User: What surface of the target does this binder cover?

Expert: A mostly helical face of a bacterial Fido domain-containing protein, plus neighbouring loops, with exposed aromatic, aliphatic and acidic side chains. All structures and outcomes here are computed predictions, untested by experiment.

User: Here are the sequences.

Target: MKTIHTLTVPDMMWVNAQVCGGQQPWDYATLEEAVFNQYAHGGNHDLAGQAARFLIGFGKLRPFKMGNEATAFVGLVAFLAMNGKGLHLEDADAAAWVENLMAEQAHDGAKAKIEVILEEHGQHGHYGVPDVQGILREALATYPKAVSELKAKGHVAAIA

Starting binder, our first working design: SSFFKVSEEAKKEILSAFREMVKTKEELIKAHAAGDKKETNAALDRAMYWSDKFRDLLVQNGLMEILVRLRKQKNSEEAEKLLIEILKKV

Predicted starting complex, target first:
Amino acid sequence: MKTIHTLTVPDMMWVNAQVCGGQQPWDYATLEEAVFNQYAHGGNHDLAGQAARFLIGFGKLRPFKMGNEATAFVGLVAFLAMNGKGLHLEDADAAAWVENLMAEQAHDGAKAKIEVILEEHGQHGHYGVPDVQGILREALATYPKAVSELKAKGHVAAIA
Amino acid sequence: SSFFKVSEEAKKEILSAFREMVKTKEELIKAHAAGDKKETNAALDRAMYWSDKFRDLLVQNGLMEILVRLRKQKNSEEAEKLLIEILKKV
Repeated sequence: MKTIHTLTVPDMMWVNAQVCGGQQPWDYATLEEAVFNQYAHGGNHDLAGQAARFLIGFGKLRPFKMGNEATAFVGLVAFLAMNGKGLHLEDADAAAWVENLMAEQAHDGAKAKIEVILEEHGQHGHYGVPDVQGILREALATYPKAVSELKAKGHVAAIA
Repeated sequence: SSFFKVSEEAKKEILSAFREMVKTKEELIKAHAAGDKKETNAALDRAMYWSDKFRDLLVQNGLMEILVRLRKQKNSEEAEKLLIEILKKV
């Protein structure tokens, strides 16, 4: 079984700051839980399933005051890229796709939507270690319109 | 995975990175709570560096699976104790 590479809490805080143009209030315990949704628990070692859990969980938990949807999407793209996968998804279509996927009530529905556009992607990194900073910057550079739209439409969480 | 013996030097690096990760996380949380935006940004850079370093060291030594176990500990002190015990056995 191959190791699934994951993003860290600081990685996601950095992404949120980029998306929002500055640091947002967060609930640290909620953010740890949202980031932890990348991990398989029990017998679930399925990249698309882990990605779905991460995206849906992030949307439910809303650990940041602002930008949760855009932050989660950049995280999703980066998580997949760290594991050699990409999305067959244009910037112009991505915001609508994310909104549709986050409207899923069931994990399996979200997983299926990821699977149908999943594709092979070139690896970033040295000696089996992904270049997380480069991957995050590339994700932001690939989806600037989607990020802007998701931020503009995003719900503000009740954080101090 | 089970194909690597973890060198004593690697064990020291892993534990050191864990301790720095915990320290920088605490600094980040404190700066954010104080509303100090300049220090929050600086602390985030340090926290990213050490969190990435710790993860990279775990990957390089086939130990990524321990993250779930460490996350389940009630605090960083108990997580460190568990890490030390794991490193004794690899």

Binder M64, in helix 3, rests against target T3. Would I regret ordering M64I, binding-wise?

Expert: Not really; predicted binding is about unchanged. Isoleucine keeps that contact, so either hydrophobic side chain seems adequate. The working design keeps M64.

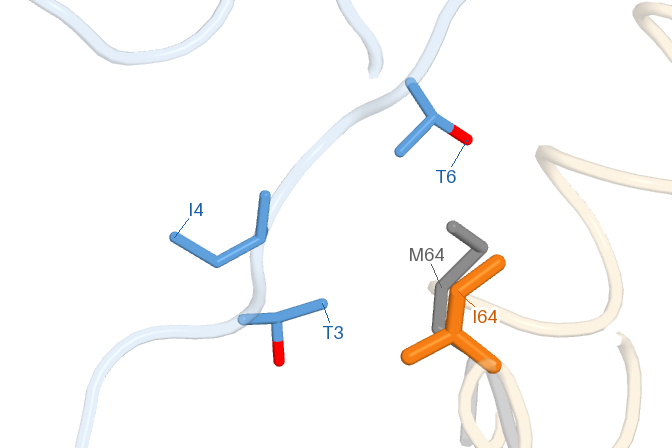
M64I near target T3, I4 and T6, with the old side chain gray, the new one orange and target residues blue. The close-ups each come from a single predicted structure, whose polar contacts are dashed; the discussion ignores those that don't recur across predictions.

User: Binder H32, in helix 1, hydrogen-bonds to the backbone of target Q24 and touches P25 and W26. Is binding gained or reduced with H32F?

Expert: Neither, in the model. Phenylalanine lies along target Q23 through W26 without the hydrogen bond. Gains and losses elsewhere may also cancel. H32 stays.

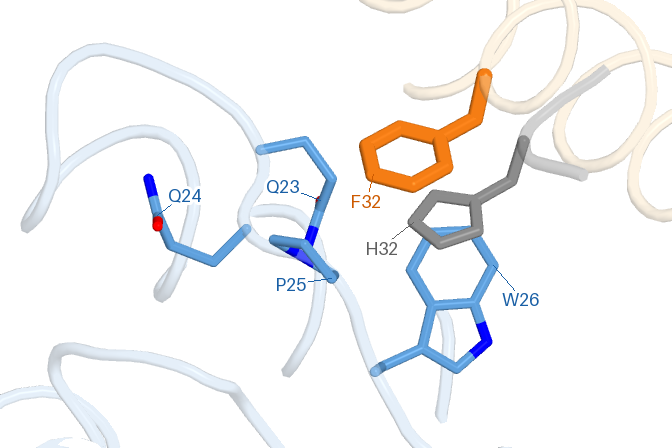
H32F beside target Q23, Q24, P25 and W26.

User: Binder V68, in helix 3, contacts target F36 and Y39. If V68T were the only difference, would binding remain the same?

Expert: No, it is predicted to decrease. Threonine keeps F36 but loses Y39; its hydroxyl probably suits this aromatic patch less than valine's methyl. V68 stays.

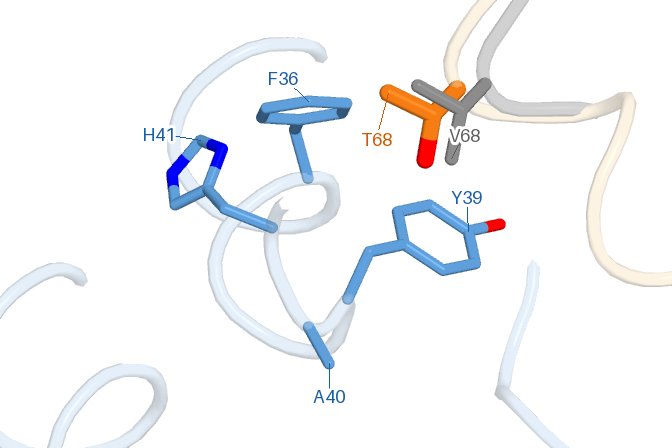
V68T near target F36 and Y39.

User: Binder I29 touches target Y28, and binder D52, in helix 2, sits near the like-charged target D11. Do I29D and D52P strengthen or weaken the complex?

Expert: They weaken it greatly in the prediction, leaving no reliable pose. Aspartate removes a hydrophobic contact and proline can disrupt a helix, so either could be responsible. Both are dropped.

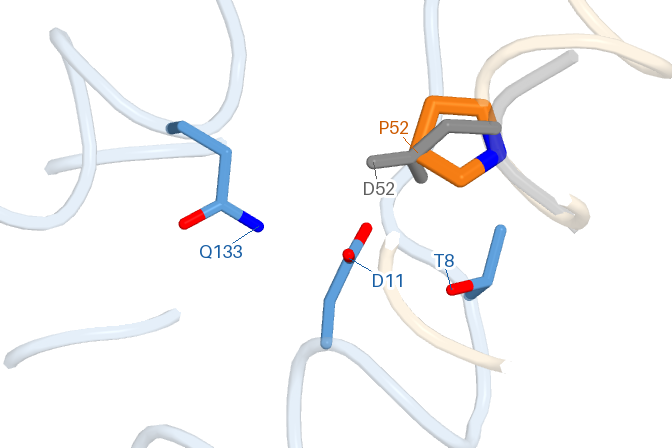
D52P laid onto the earlier design's pose, near target T8, D11 and Q133.

User: Binder L44, in helix 2, nestles against target P10, M13 and W14; binder K72 has no steady contact. Would you expect L44V with K72Q to help engagement?

Expert: No, it should hinder it severely. V44 retains M13 and W14 but loses P10, and Q72 makes no lasting contact. Valine may be too small, though neither mutation is isolated. Both are discarded.

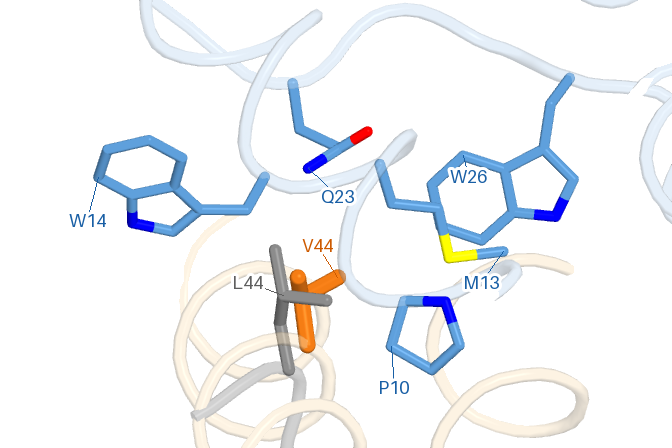
L44V facing target P10, M13 and W14.

User: From those same residues and contacts, would I regret ordering L44E with K72E?

Expert: Probably; predicted binding gets far worse, and the binder finds no convincing placement. Burying a charge against hydrophobic residues is a plausible cause, but the charge reversal at binder position 72 may contribute. Neither is kept.

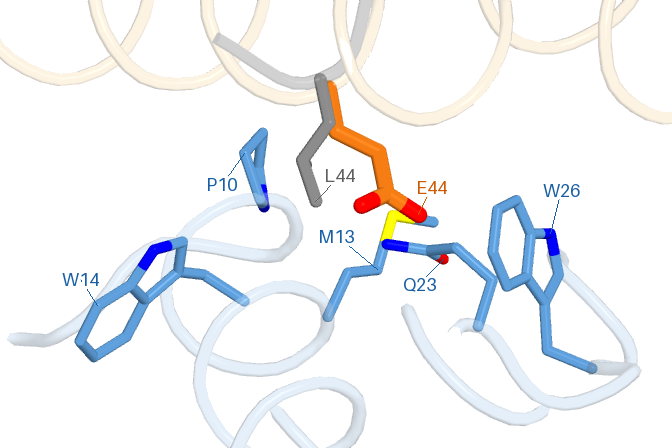
L44E laid onto the earlier design's pose, near target P10, M13 and W14.

User: Binder H32 sits along target Q24 to W26. Binder R55, in helix 2, salt-bridges target D11 and hydrogen-bonds to T6's backbone. Is binding gained or reduced with H32Y and R55L?

Expert: Neither; it is computed to be about level. Y32 touches only target W26, and L55 meets T8. New packing, including binder M48 against target Q133, may offset the lost polar bonds. The working design stands.

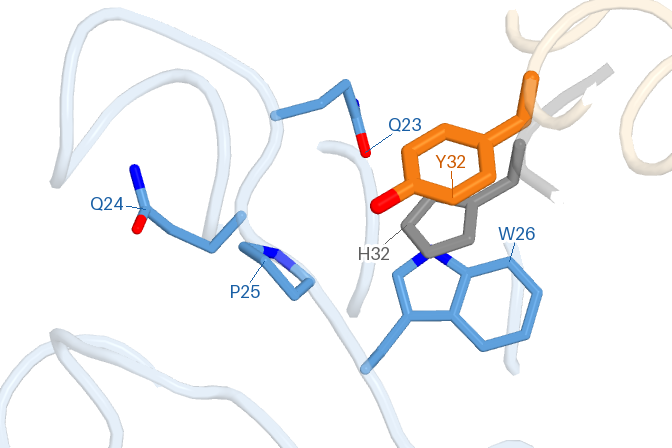
H32Y beside target Q23, Q24, P25 and W26.

User: Binder M21, in helix 1, makes no steady target contact. With M21K alone, would binding remain the same?

Expert: No, it is predicted to increase. Lysine makes no steady contact either, so the contacts don't explain the gain. M21K joins the working design.

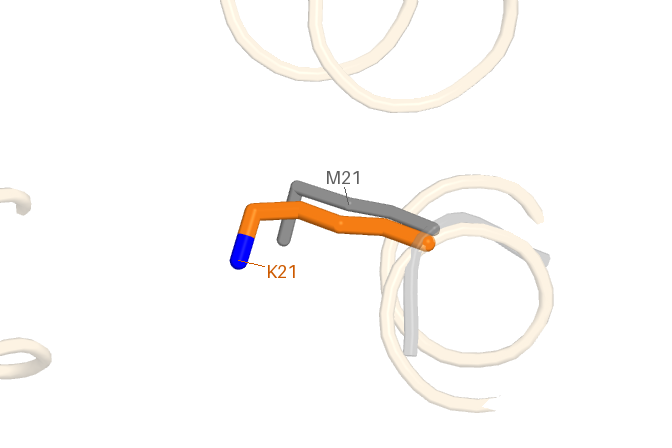
M21K, with no target residue close enough to draw.

User: Binder D52 still sits near target D11. Does D52R strengthen or weaken the complex?

Expert: It strengthens it, in the model. Arginine salt-bridges target D11, hydrogen-bonds to T6's backbone and touches V132, while binder R55 gains a hydrogen bond to T6. Turning repulsion into attraction is the likely reason. D52R is carried forward.

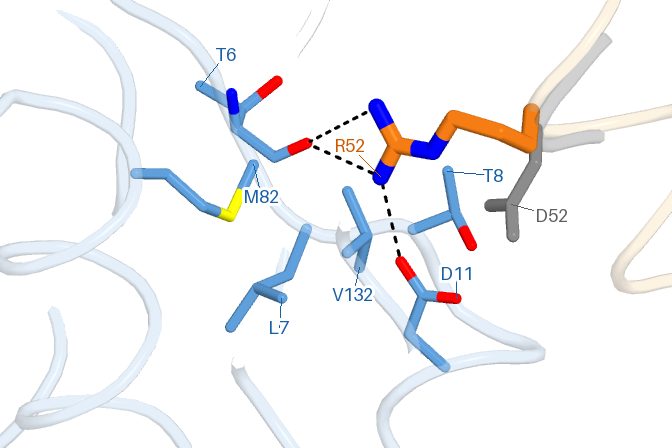
D52R near target T6, D11 and V132.

User: In helix 2, binder S51 touches target T8 and P10, and binder D56 touches target V129. Would you expect S51Q with D56Y to help engagement?

Expert: Yes, it should help. Both keep their partners, and binder R52 gains a hydrogen bond to target Q133. Larger side chains may cover the surface better, and tyrosine plausibly suits valine better than aspartate does, but the credit can't be divided. Both enter the working design.

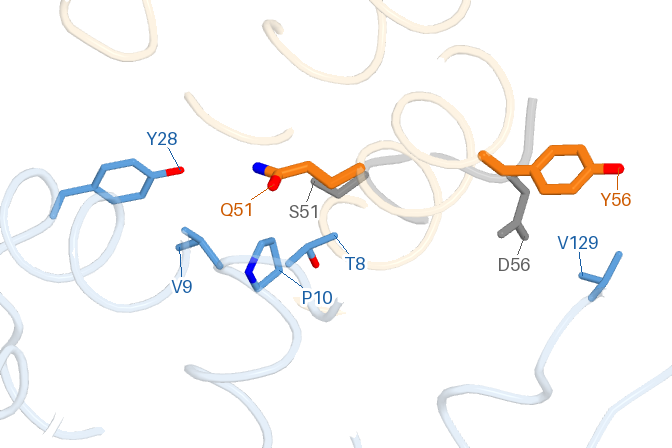
S51Q and D56Y near target T8, P10 and V129.

User: Binder I29, in helix 1, leans on target Y28. Would I regret ordering I29F?

Expert: Probably; predicted binding gets worse. Phenylalanine still touches Y28, so the contacts give no clear reason, though its ring may fit less well. I29 stays.

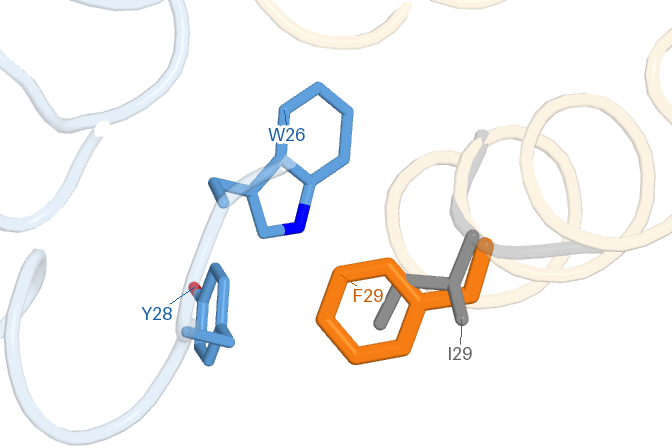
I29F near target W26 and Y28.

User: In helix 3, binder M64 now contacts target Y39, while binder R71 salt-bridges target E33 and touches F36. Is binding gained or reduced with M64P and R71M?

Expert: Sharply reduced, by prediction. P64 meets target M1 instead, and M71 touches F36 and Y39 without the salt bridge. That loss, or proline distorting the helix, could explain it. Neither is adopted.

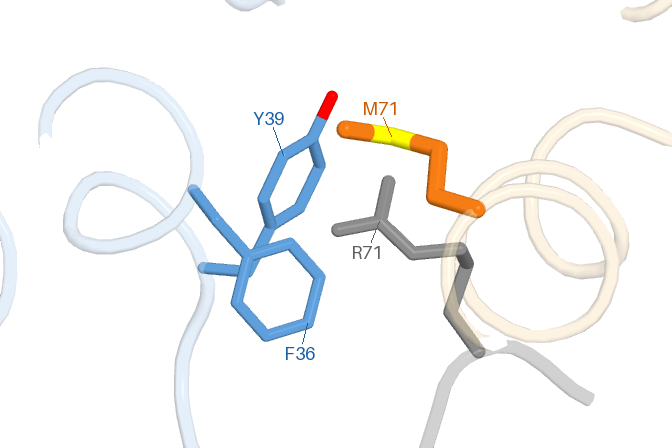
R71M near target F36 and Y39, with the old binder laid onto the new pose.

User: Binder L28, in helix 1, lies against target M13. If L28R were the only difference, would binding remain the same?

Expert: No, it is expected to fall steeply, and no dependable pose emerges. A long, charged side chain probably fits poorly on this hydrophobic spot. L28 stays.

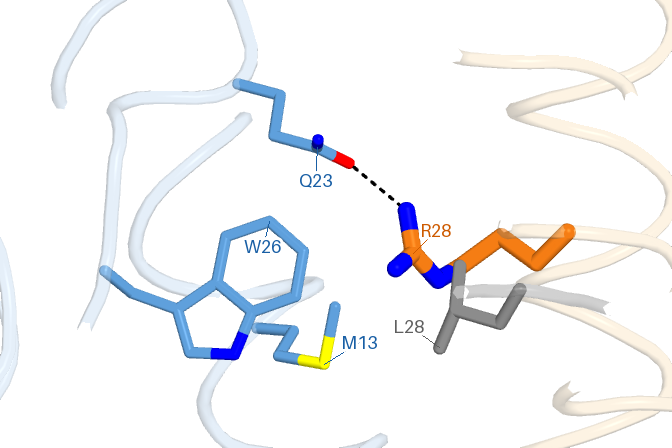
L28R near target M13, Q23 and W26.

User: Binder M64 and V68 both contact target Y39, and V68 also reaches F36. Do M64W and V68L strengthen or weaken the complex?

Expert: They weaken it greatly in the model. Both touch Y39, but L68 misses F36, and binder R52 loses its bond to target Q133. The combined bulk may shift the binder. Both are dropped.

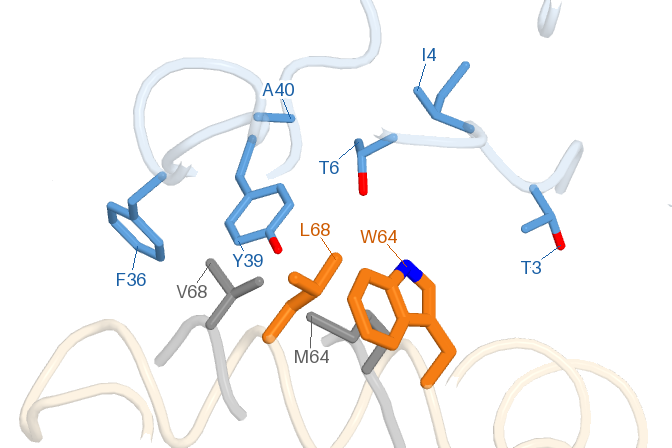
M64W and V68L near target T3, F36 and Y39.

User: Binder L44 covers target P10, M13 and W14, while binder K72 just grazes target H41 and G42. Would you expect L44I with K72H to help engagement?

Expert: No, predicted engagement seems unaffected. I44 loses P10, while H72 touches target F36 and hydrogen-bonds to H41 and A40's backbone. These may offset each other, or isoleucine may simply be large enough; losing P10 need not be decisive. The working design stands.

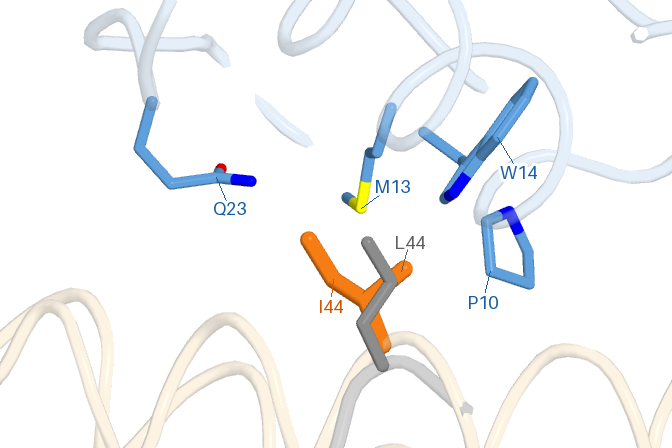
L44I facing target P10, M13 and W14.

User: Which candidate is best overall?

Expert: The one carrying M21K, S51Q, D52R and D56Y, predicted to bind far better than the start: SSFFKVSEEAKKEILSAFREKVKTKEELIKAHAAGDKKETNAALDRAMYWQRKFRYLLVQNGLMEILVRLRKQKNSEEAEKLLIEILKKV

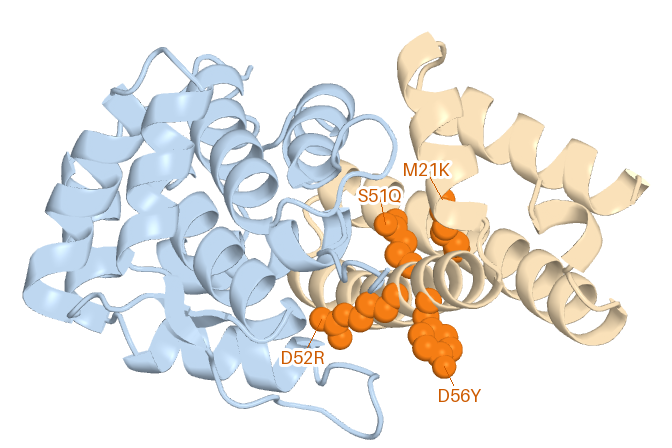
The final complex, with the target pale blue, the binder pale orange and the mutated side chains as orange spheres.

User: So what does this target want from a binder?

Expert: The predictions favor hydrophobic side chains of the right size: binder L28 and L44 on the target's P10, M13 and W14 patch, binder I29 on target Y28, and binder V68 on target F36 and Y39. They favor arginine at binder position 52, facing target D11, and the pairing of binder Q51 and Y56 over target T8, P10 and V129. Binder K21 helps for unclear reasons, and binder R71 pairs with target E33, though its contribution isn't isolated. Binder position 32 tolerates different rings, and 64 accepts isoleucine in the starting design.

They disfavor arginine at binder position 28, phenylalanine at 29 and threonine at 68. On evidence from paired mutations only, also avoid helix prolines, acids at 29 or 44, valine at 44, and added bulk at both 64 and 68.